# A nanobody against a mycobacterial acetyltransferase domain protein

Target, an acetyltransferase domain protein from Mycobacterium: MAAGPNRLLPAPTAPQYPLDPYLGVLNGVPMSYWELYRADLDPLAQYYAARDHDAGVHLLLGPAECRGQRLAVDLLRAVCTWQLDADPRATRVVAEPDVDNTRSVRAFERAGFRRITDLDLPDKRAALMVRER

Starting nanobody, numbered sequentially along the chain: QVQLQESGGGLVQAGGSLRLSCAASGNISSDAIMGWYRQAPGKERELVAGITSNGRAYYADSVKGRFTISRDNAKNTVYLQMNSLKPEDTAVYYCAVRQGRSYYRRGSGIYWGQGTQVTVSS

Predicted structure:
Amino acid sequence: MAAGPNRLLPAPTAPQYPLDPYLGVLNGVPMSYWELYRADLDPLAQYYAARDHDAGVHLLLGPAECRGQRLAVDLLRAVCTWQLDADPRATRVVAEPDVDNTRSVRAFERAGFRRITDLDLPDKRAALMVRER
Amino acid sequence: QVQLQESGGGLVQAGGSLRLSCAASGNISSDAIMGWYRQAPGKERELVAGITSNGRAYYADSVKGRFTISRDNAKNTVYLQMNSLKPEDTAVYYCAVRQGRSYYRRGSGIYWGQGTQVTVSS
């Protein structure tokens, strides 16, 4: 998936589960957790103006003292490119970090996402962030 | 927990129609997606159609124009109208409810019915 020592490795899951889980790994050490999905087929699609084939990403960053954010930004750029290459009909990638999770919001911004609105989801208030193809 | 009961499967000639129904019960979130998957022998389970609680429907390319999904939120019931059936549509059809937005949240995931057989003879 990603090249070099900063890698995205599949996490165990059942086939056909709607979210594809991954571990972000630096030199063999898990640093982040990822879920890749179709946002237009997710419950999220009921809260925003979803486009058919919108790609989605969830990112949970590891401890800040491990340089995780810079490496996560590099992986995030690669992941978004991979998601869009894998589905020619996808035009963008969306993310919905908690508005209070400034680490994640900043990581998405550094990876080329724009915060286009905030959403009141059942479990949190989220920043809807989008990176176009 | 979510319990799903499919009905409406059977044997039909090519070109014919069937209507599948699935009643859901249990703890179903208001934004859950209901849908249908199918699995032919020796193949992986594949998405056929899904529908959000506000009526946004989506379909696999292989069934667009022939299948129509709908739901009755008051009854927690999803329907699949299958027209112009082909032998390639032969499969076990599974009702599905998808809820939650993260793999590890309690109650998140996809819940499956036991399946109903659809057989389309040439």
């Amino acid at each position: 998936m990603a090249a070099g020592p900063n890698r995205l490795l599949p996490a165990p899951t059942a086939p056909q589960y709607p979210l594809d889980p991954y571990l972000g790994v630096l030199n063999g050490v898990p640093m982040s957790y990822w879920e890749l999905y179709r946002a237009d087929l997710d419950p999220l699609a009921q809260y925003y103006a979803a486009r058919d084939h919108d790609a989605g990403v969830h990112l949970l960053l590891g401890p800040a003292e491990c340089r995780g954010q810079r490496l996560a930004v590099d992986l995030l750029r690669a992941v978004c490119t991979w998601q869009l290459d894998a589905d020619p009909r996808a035009t963008r990638v969306v993310a919905e970090p908690d508005v209070d999770n400034t680490r994640s919001v900043r990581a998405f911004e550094r990876a080329g996402f724009r915060r286009i609105t905030d959403l009141d989801l059942p479990d949190k208030r989220a920043a809807l962030m989008v990176r176009e193809r | 927990q979510v319990q799903l009961q499919e009905s409406g499967g059977g044997l039909v000639q090519a070109g014919g129609s069937l209507r599948l129904s699935c009643a859901a019960s249990g703890n179903i979130s208001s934004d859950a997606i209901m849908g249908w998957y199918r699995q032919a022998p020796g193949k992986e389970r594949e998405l056929v159609a899904g529908i959000t609680s506000n009526g946004r429907a989506y379909y696999a390319d292989s069934v667009k124009g022939r299948f129509t999904i709908s739901r009755d939120n008051a009854k927690n019931t999803v329907y699949l109208q299958m027209n112009s059936l082909k032998p390639e549509d032969t499969a076990v059809y599974y009702c599905a409810v998808r809820q939650g937005r993260s793999y590890y949240r309690r109650g998140s995931g996809i819940y499956w019915g036991q399946g109903t057989q659809v057989t389309v003879s040439s």

All structures and binding outcomes here are computed predictions, and none was measured experimentally.

## The target's strands and helix

Step 1 combined I33→V, G50→A and Y103→L, and the predicted result was tighter binding. In CDR1, V33 kept the isoleucine's contacts with target D42 and P43 and added L41, which CDR2's A50 also grazed. In CDR3, L103 retained the backbone hydrogen bond to target E35 and the contact with L19, while exchanging Y17 for Q16 and P21. Small aliphatic groups may suit these largely nonpolar patches, but no single swap could be credited. This design became the template.

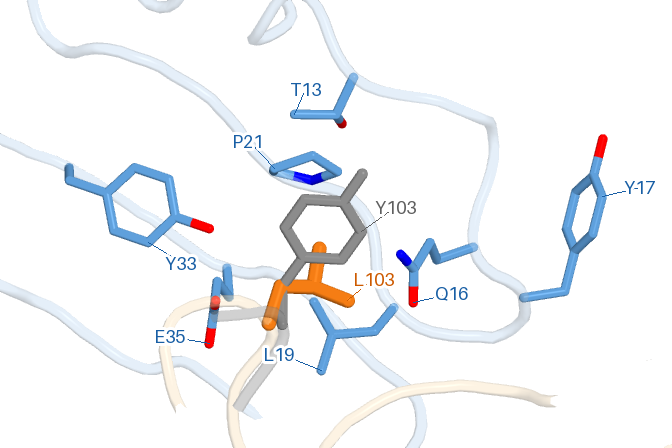
Y103→L near target Q16, Y17, L19, P21 and E35, with the old side chain gray, the new one orange and target residues blue. In every panel, a dashed line is a polar contact in that particular model; the text counts only contacts that most of the models share.

Step 2 made S53→I in CDR2, which on this prediction would weaken binding. The serine had hydrogen-bonded to Q46 on the target's helix. Isoleucine could only lean against that glutamine, so a branched hydrocarbon was probably a poor match for this close, polar spot.

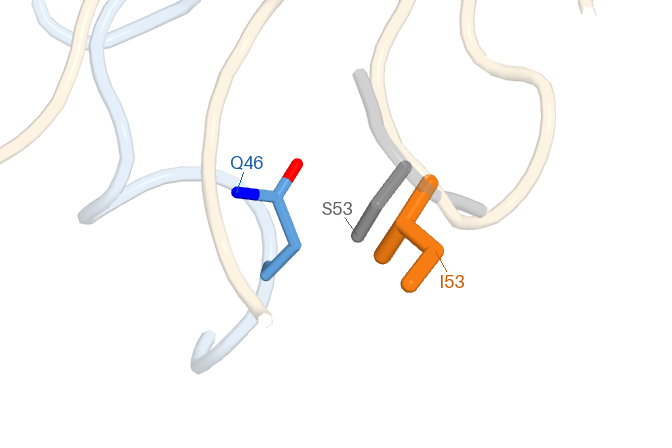
S53→I beside target Q46.

Step 3, S53→G, seemed in the model to favor complex formation. Glycine hydrogen-bonded to target Q46 through the backbone. Binder N54 now touched Q46 too, framework L47 met target L41, and binder Y58 hydrogen-bonded to target H53. Taken with the isoleucine result, this suggested that less bulk lets CDR2 settle closer. G53 joined the template.

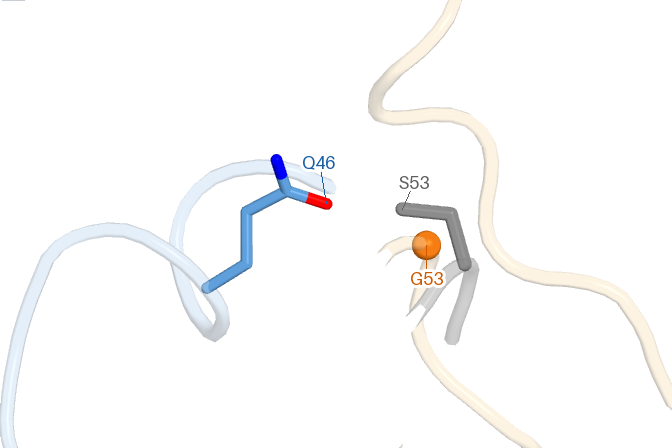
S53→G beside target Q46.

Step 4 introduced Y104→V in CDR3, by the model's reckoning a stronger binder than the template. The tyrosine had lain against target Y33 and L60 in the starting design, but by now only brushed E35. Valine recovered both contacts, presumably because a compact hydrophobe sat more easily on these strands. V104 was carried forward.

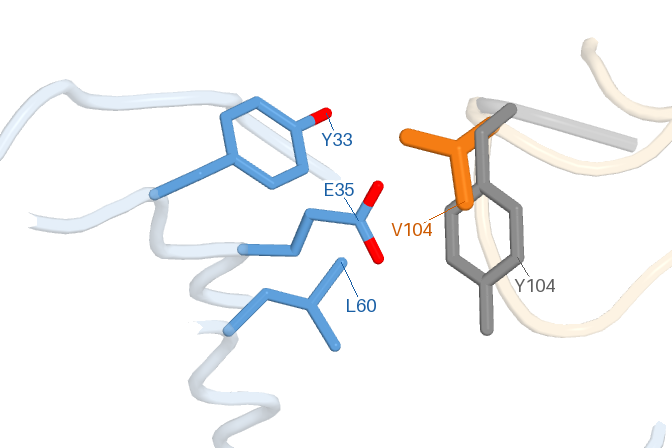
Y104→V with target Y33, E35 and L60.

## Around D52 and Y47

Step 5 was R56→L in CDR2, and the predicted consequence was greatly weakened binding. The arginine had formed a salt bridge with target D52, hydrogen-bonded to the D40 backbone and rested against target A50. The variant could not be placed reliably, so its contacts were unknown, but leucine can supply neither the charge nor the side-chain hydrogen bond.

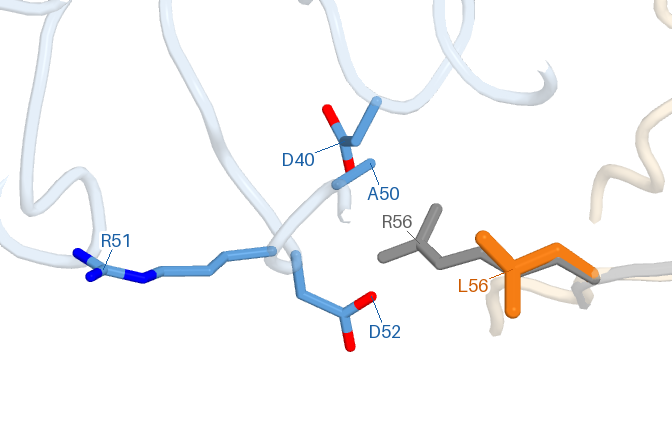
R56→L, with the variant laid onto the earlier design's pose, near target D40, A50 and D52.

Step 6, Y58→V in CDR2, left computed binding about the same. The tyrosine had touched target L41, D52 and H53 and hydrogen-bonded to H53. Valine kept only L41, which suggested that this hydrophobic contact was the part that mattered most. The template retained Y58.

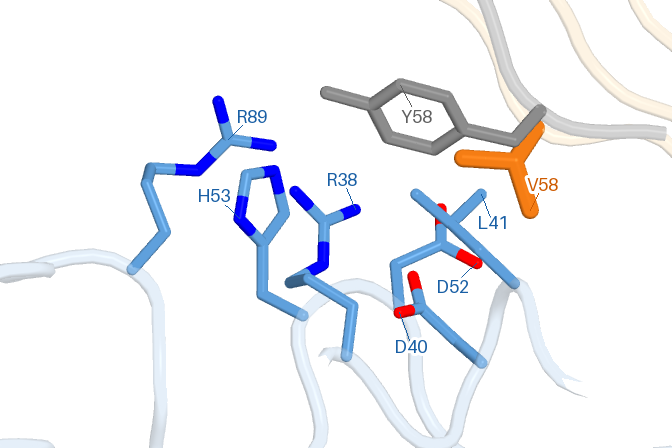
Y58→V near target L41, D52 and H53.

Step 7 tried D31→N in CDR1, which was predicted to make binding far weaker. The aspartate had lain against target P43, Q46 and Y47, hydrogen-bonding to Y47. Asparagine kept that bond and added another to Q46, but lost P43. Binder G53 also lost its bond to Q46, and framework L47 left target L41. The loop may have sat differently without the charge, though the contacts did not fully explain so large a drop.

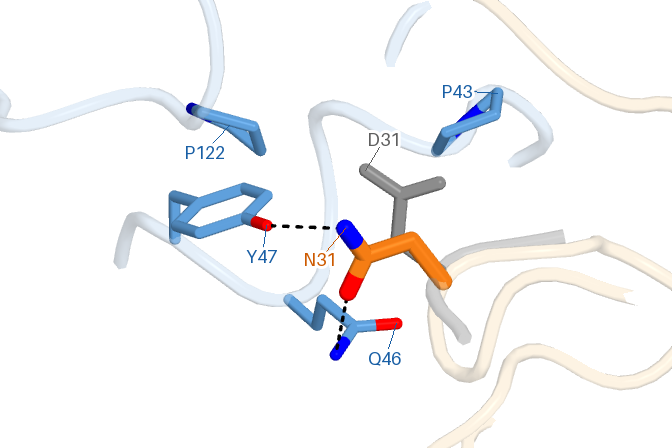
D31→N against target P43, Q46 and Y47.

Step 8, Y58→A, appeared in the model to disfavor the complex. Alanine gave up the tyrosine's contacts with target D52 and H53, as valine had, but also scarcely reached L41. The position therefore seemed to need enough hydrophobic bulk to cover that leucine.

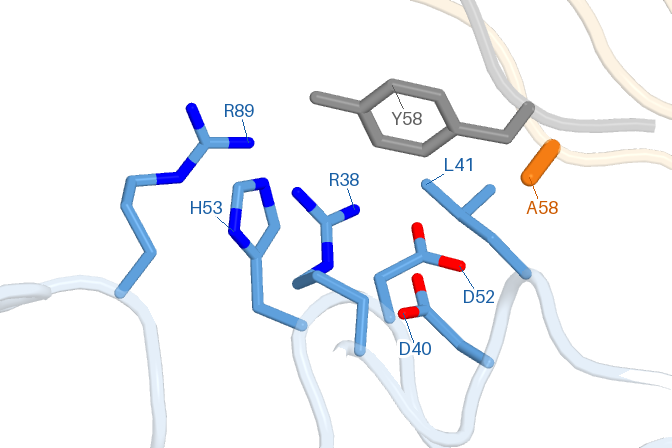
Y58→A near target L41, D52 and H53.

## The Q16 and D40 loops

Step 9 combined D31→E, V33→Y and I110→K, giving a far weaker predicted binder than the template. Binder D31 and V33 had covered the target's L41–Y47 stretch, while CDR3's I110 touched Q16. No trustworthy arrangement emerged for the variant. Larger CDR1 side chains might have crowded the helix, but the lysine could equally have been responsible.

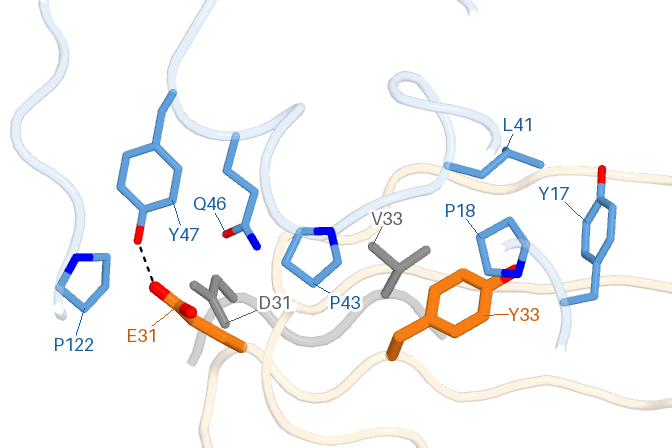
D31→E and V33→Y near target L41, P43, Q46 and Y47.

Step 10 made G109→Q in CDR3, with binding predicted to be roughly preserved. Glutamine hydrogen-bonded to target Q16, which the glycine had only skimmed. Meanwhile binder L103 moved from target L19 and P21 to Y33 and H58. The new bond may have been offset by that shift, or simply worth little. The template kept G109.

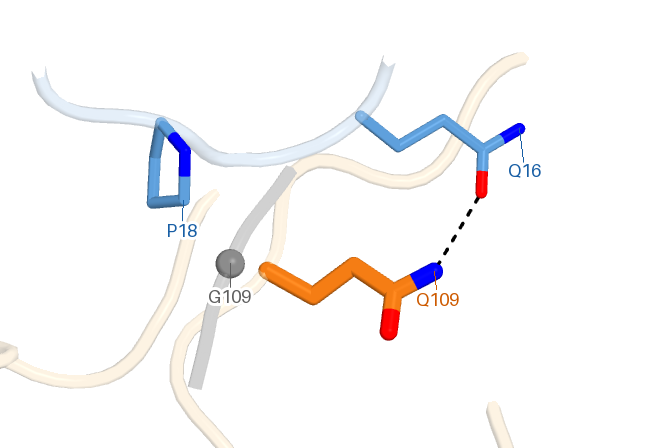
G109→Q near target Q16 and P18.

Step 11, R56→Y, produced weaker binding in the model. Tyrosine hydrogen-bonded to target D52 but lost the salt bridge, the bond to the D40 backbone and the A50 contact. Its hydroxyl may explain why it fared less badly than leucine, while both results pointed to a preference for a positive hydrogen-bond donor.

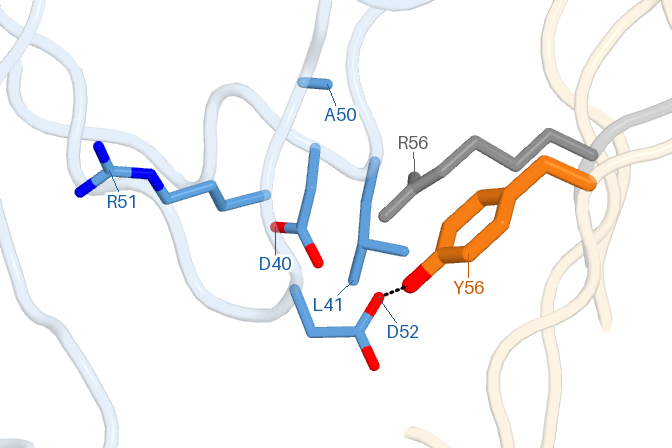
R56→Y near target D40, A50 and D52.

Step 12 brought together T52→R, L103→Y and I110→L, which were expected to weaken binding. In CDR2, T52 had just grazed target D40 and A45, whereas arginine bonded to the D40 backbone and pressed against A45. Binder R56 lost its own bond to that backbone, hinting at competition, and G53 lost its bond to Q46. Y103 hydrogen-bonded to target D42 but gave up P21 and the backbone bond to E35, while L110 exchanged Q16 for Y17 and P18. The cost could not be assigned to one swap.

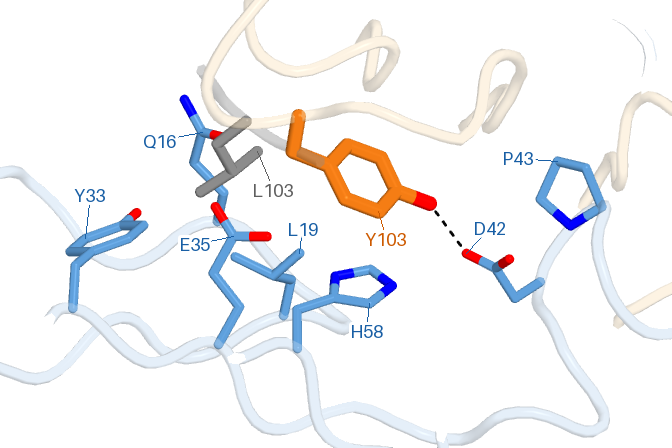
L103→Y among target L19, E35, D42 and H58.

Step 13, T52→Y, seemed in the model to strongly disfavor the complex. The tyrosine made more contact than threonine had, bonding to the target's D40 backbone and lying against L41 and Q46. However, binder V33 lost L41, and D31 lost its close fit against P43 and Q46, despite gaining a backbone bond to Q46. The ring probably displaced CDR1 from a better seat.

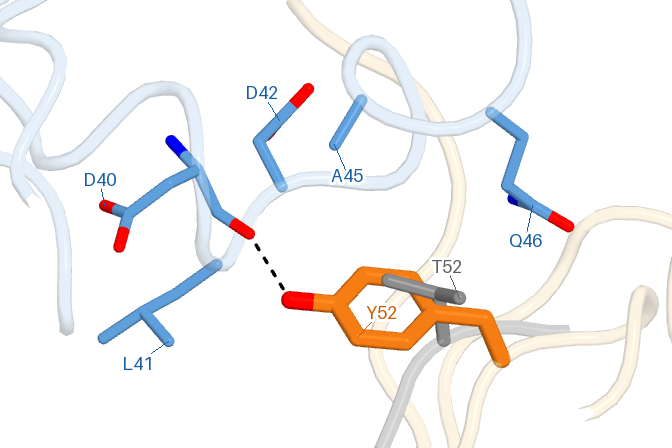
T52→Y among target D40, L41, A45 and Q46.

## Between the strands and the D123 loop

Step 14 made S102→Y in CDR3, a weaker binder than the template by the model's estimate. Serine had hydrogen-bonded to target E35, whereas tyrosine lay against P122 and D123. Neighboring binder R101 lost its contact with target L44 and its backbone bond to H58. A small hydroxyl side chain seemed better suited to holding the loop against the strands.

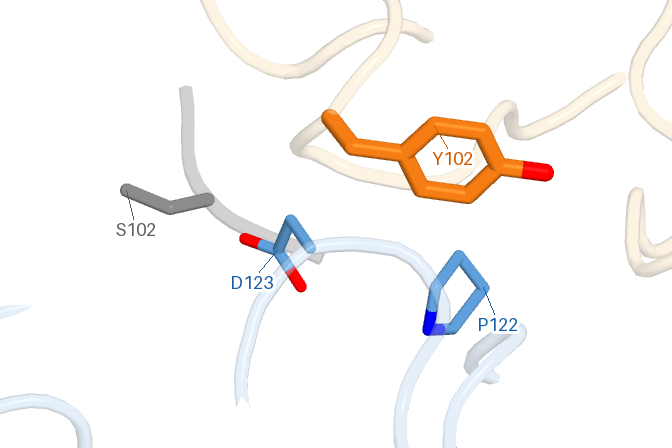
S102→Y near target P122 and D123, with the old binder laid onto the new pose.

Step 15 combined D31→M, N54→T and G100→W, and the computed consequence was much weaker binding. M31 stayed against target Q46 and Y47 and made a backbone bond to Q46, but lost P43 and the bond to Y47. T54 had less contact with Q46 than the asparagine. In CDR3, G100 had hardly met target D42 and P43, while tryptophan spread across P43, L44, Y47 and L121–D123 and hydrogen-bonded to D123. Binder Y58 also lost its bond to target H53. Losing D31 was a plausible cause, given the asparagine result, but the tryptophan's own effect remained unknown.

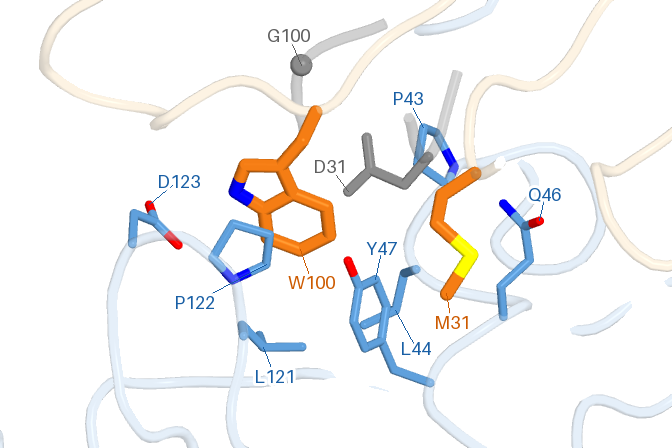
G100→W and D31→M near target P43, L44, Q46, Y47 and L121–D123.

## What this target wants

The best design was the template from step 4, carrying I33→V, G50→A, S53→G, Y103→L and Y104→V. It was predicted to bind far better than the starting nanobody, with a confidently modelled interface.

Its sequence: QVQLQESGGGLVQAGGSLRLSCAASGNISSDAVMGWYRQAPGKERELVAAITGNGRAYYADSVKGRFTISRDNAKNTVYLQMNSLKPEDTAVYYCAVRQGRSLVRRGSGIYWGQGTQVTVSS

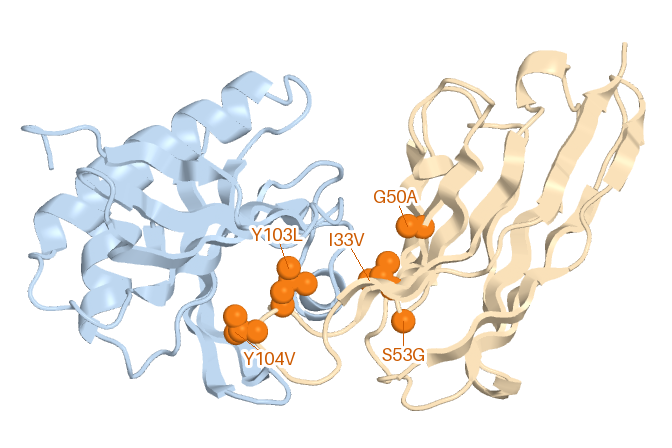
The whole final complex, with the target pale blue, the binder pale orange and the side chains that differ from the start as orange spheres.

The predictions favored specific polar anchors: binder D31 against target Y47, R56 against D52 and the D40 backbone, and S102 against E35. Further salt bridges joined binder R98 to target D42, R101 to E96 and D123, R105 to D123, and D61 to R89, though these binder positions were never varied.

Around those anchors, the model preferred modest side chains: glycine at binder position 53 beside target Q46, and valine at 104 against target Y33 and L60. Position 58 accepted tyrosine or valine over target L41, but alanine appeared too small. Binder V33, A50 and L103 were supported only as a group.

The predictions argued against neutralizing binder D31 or R56, and against adding bulk at 52, 53 or 102. New contacts alone were a poor guide, since they often came at the expense of those that neighboring residues already made.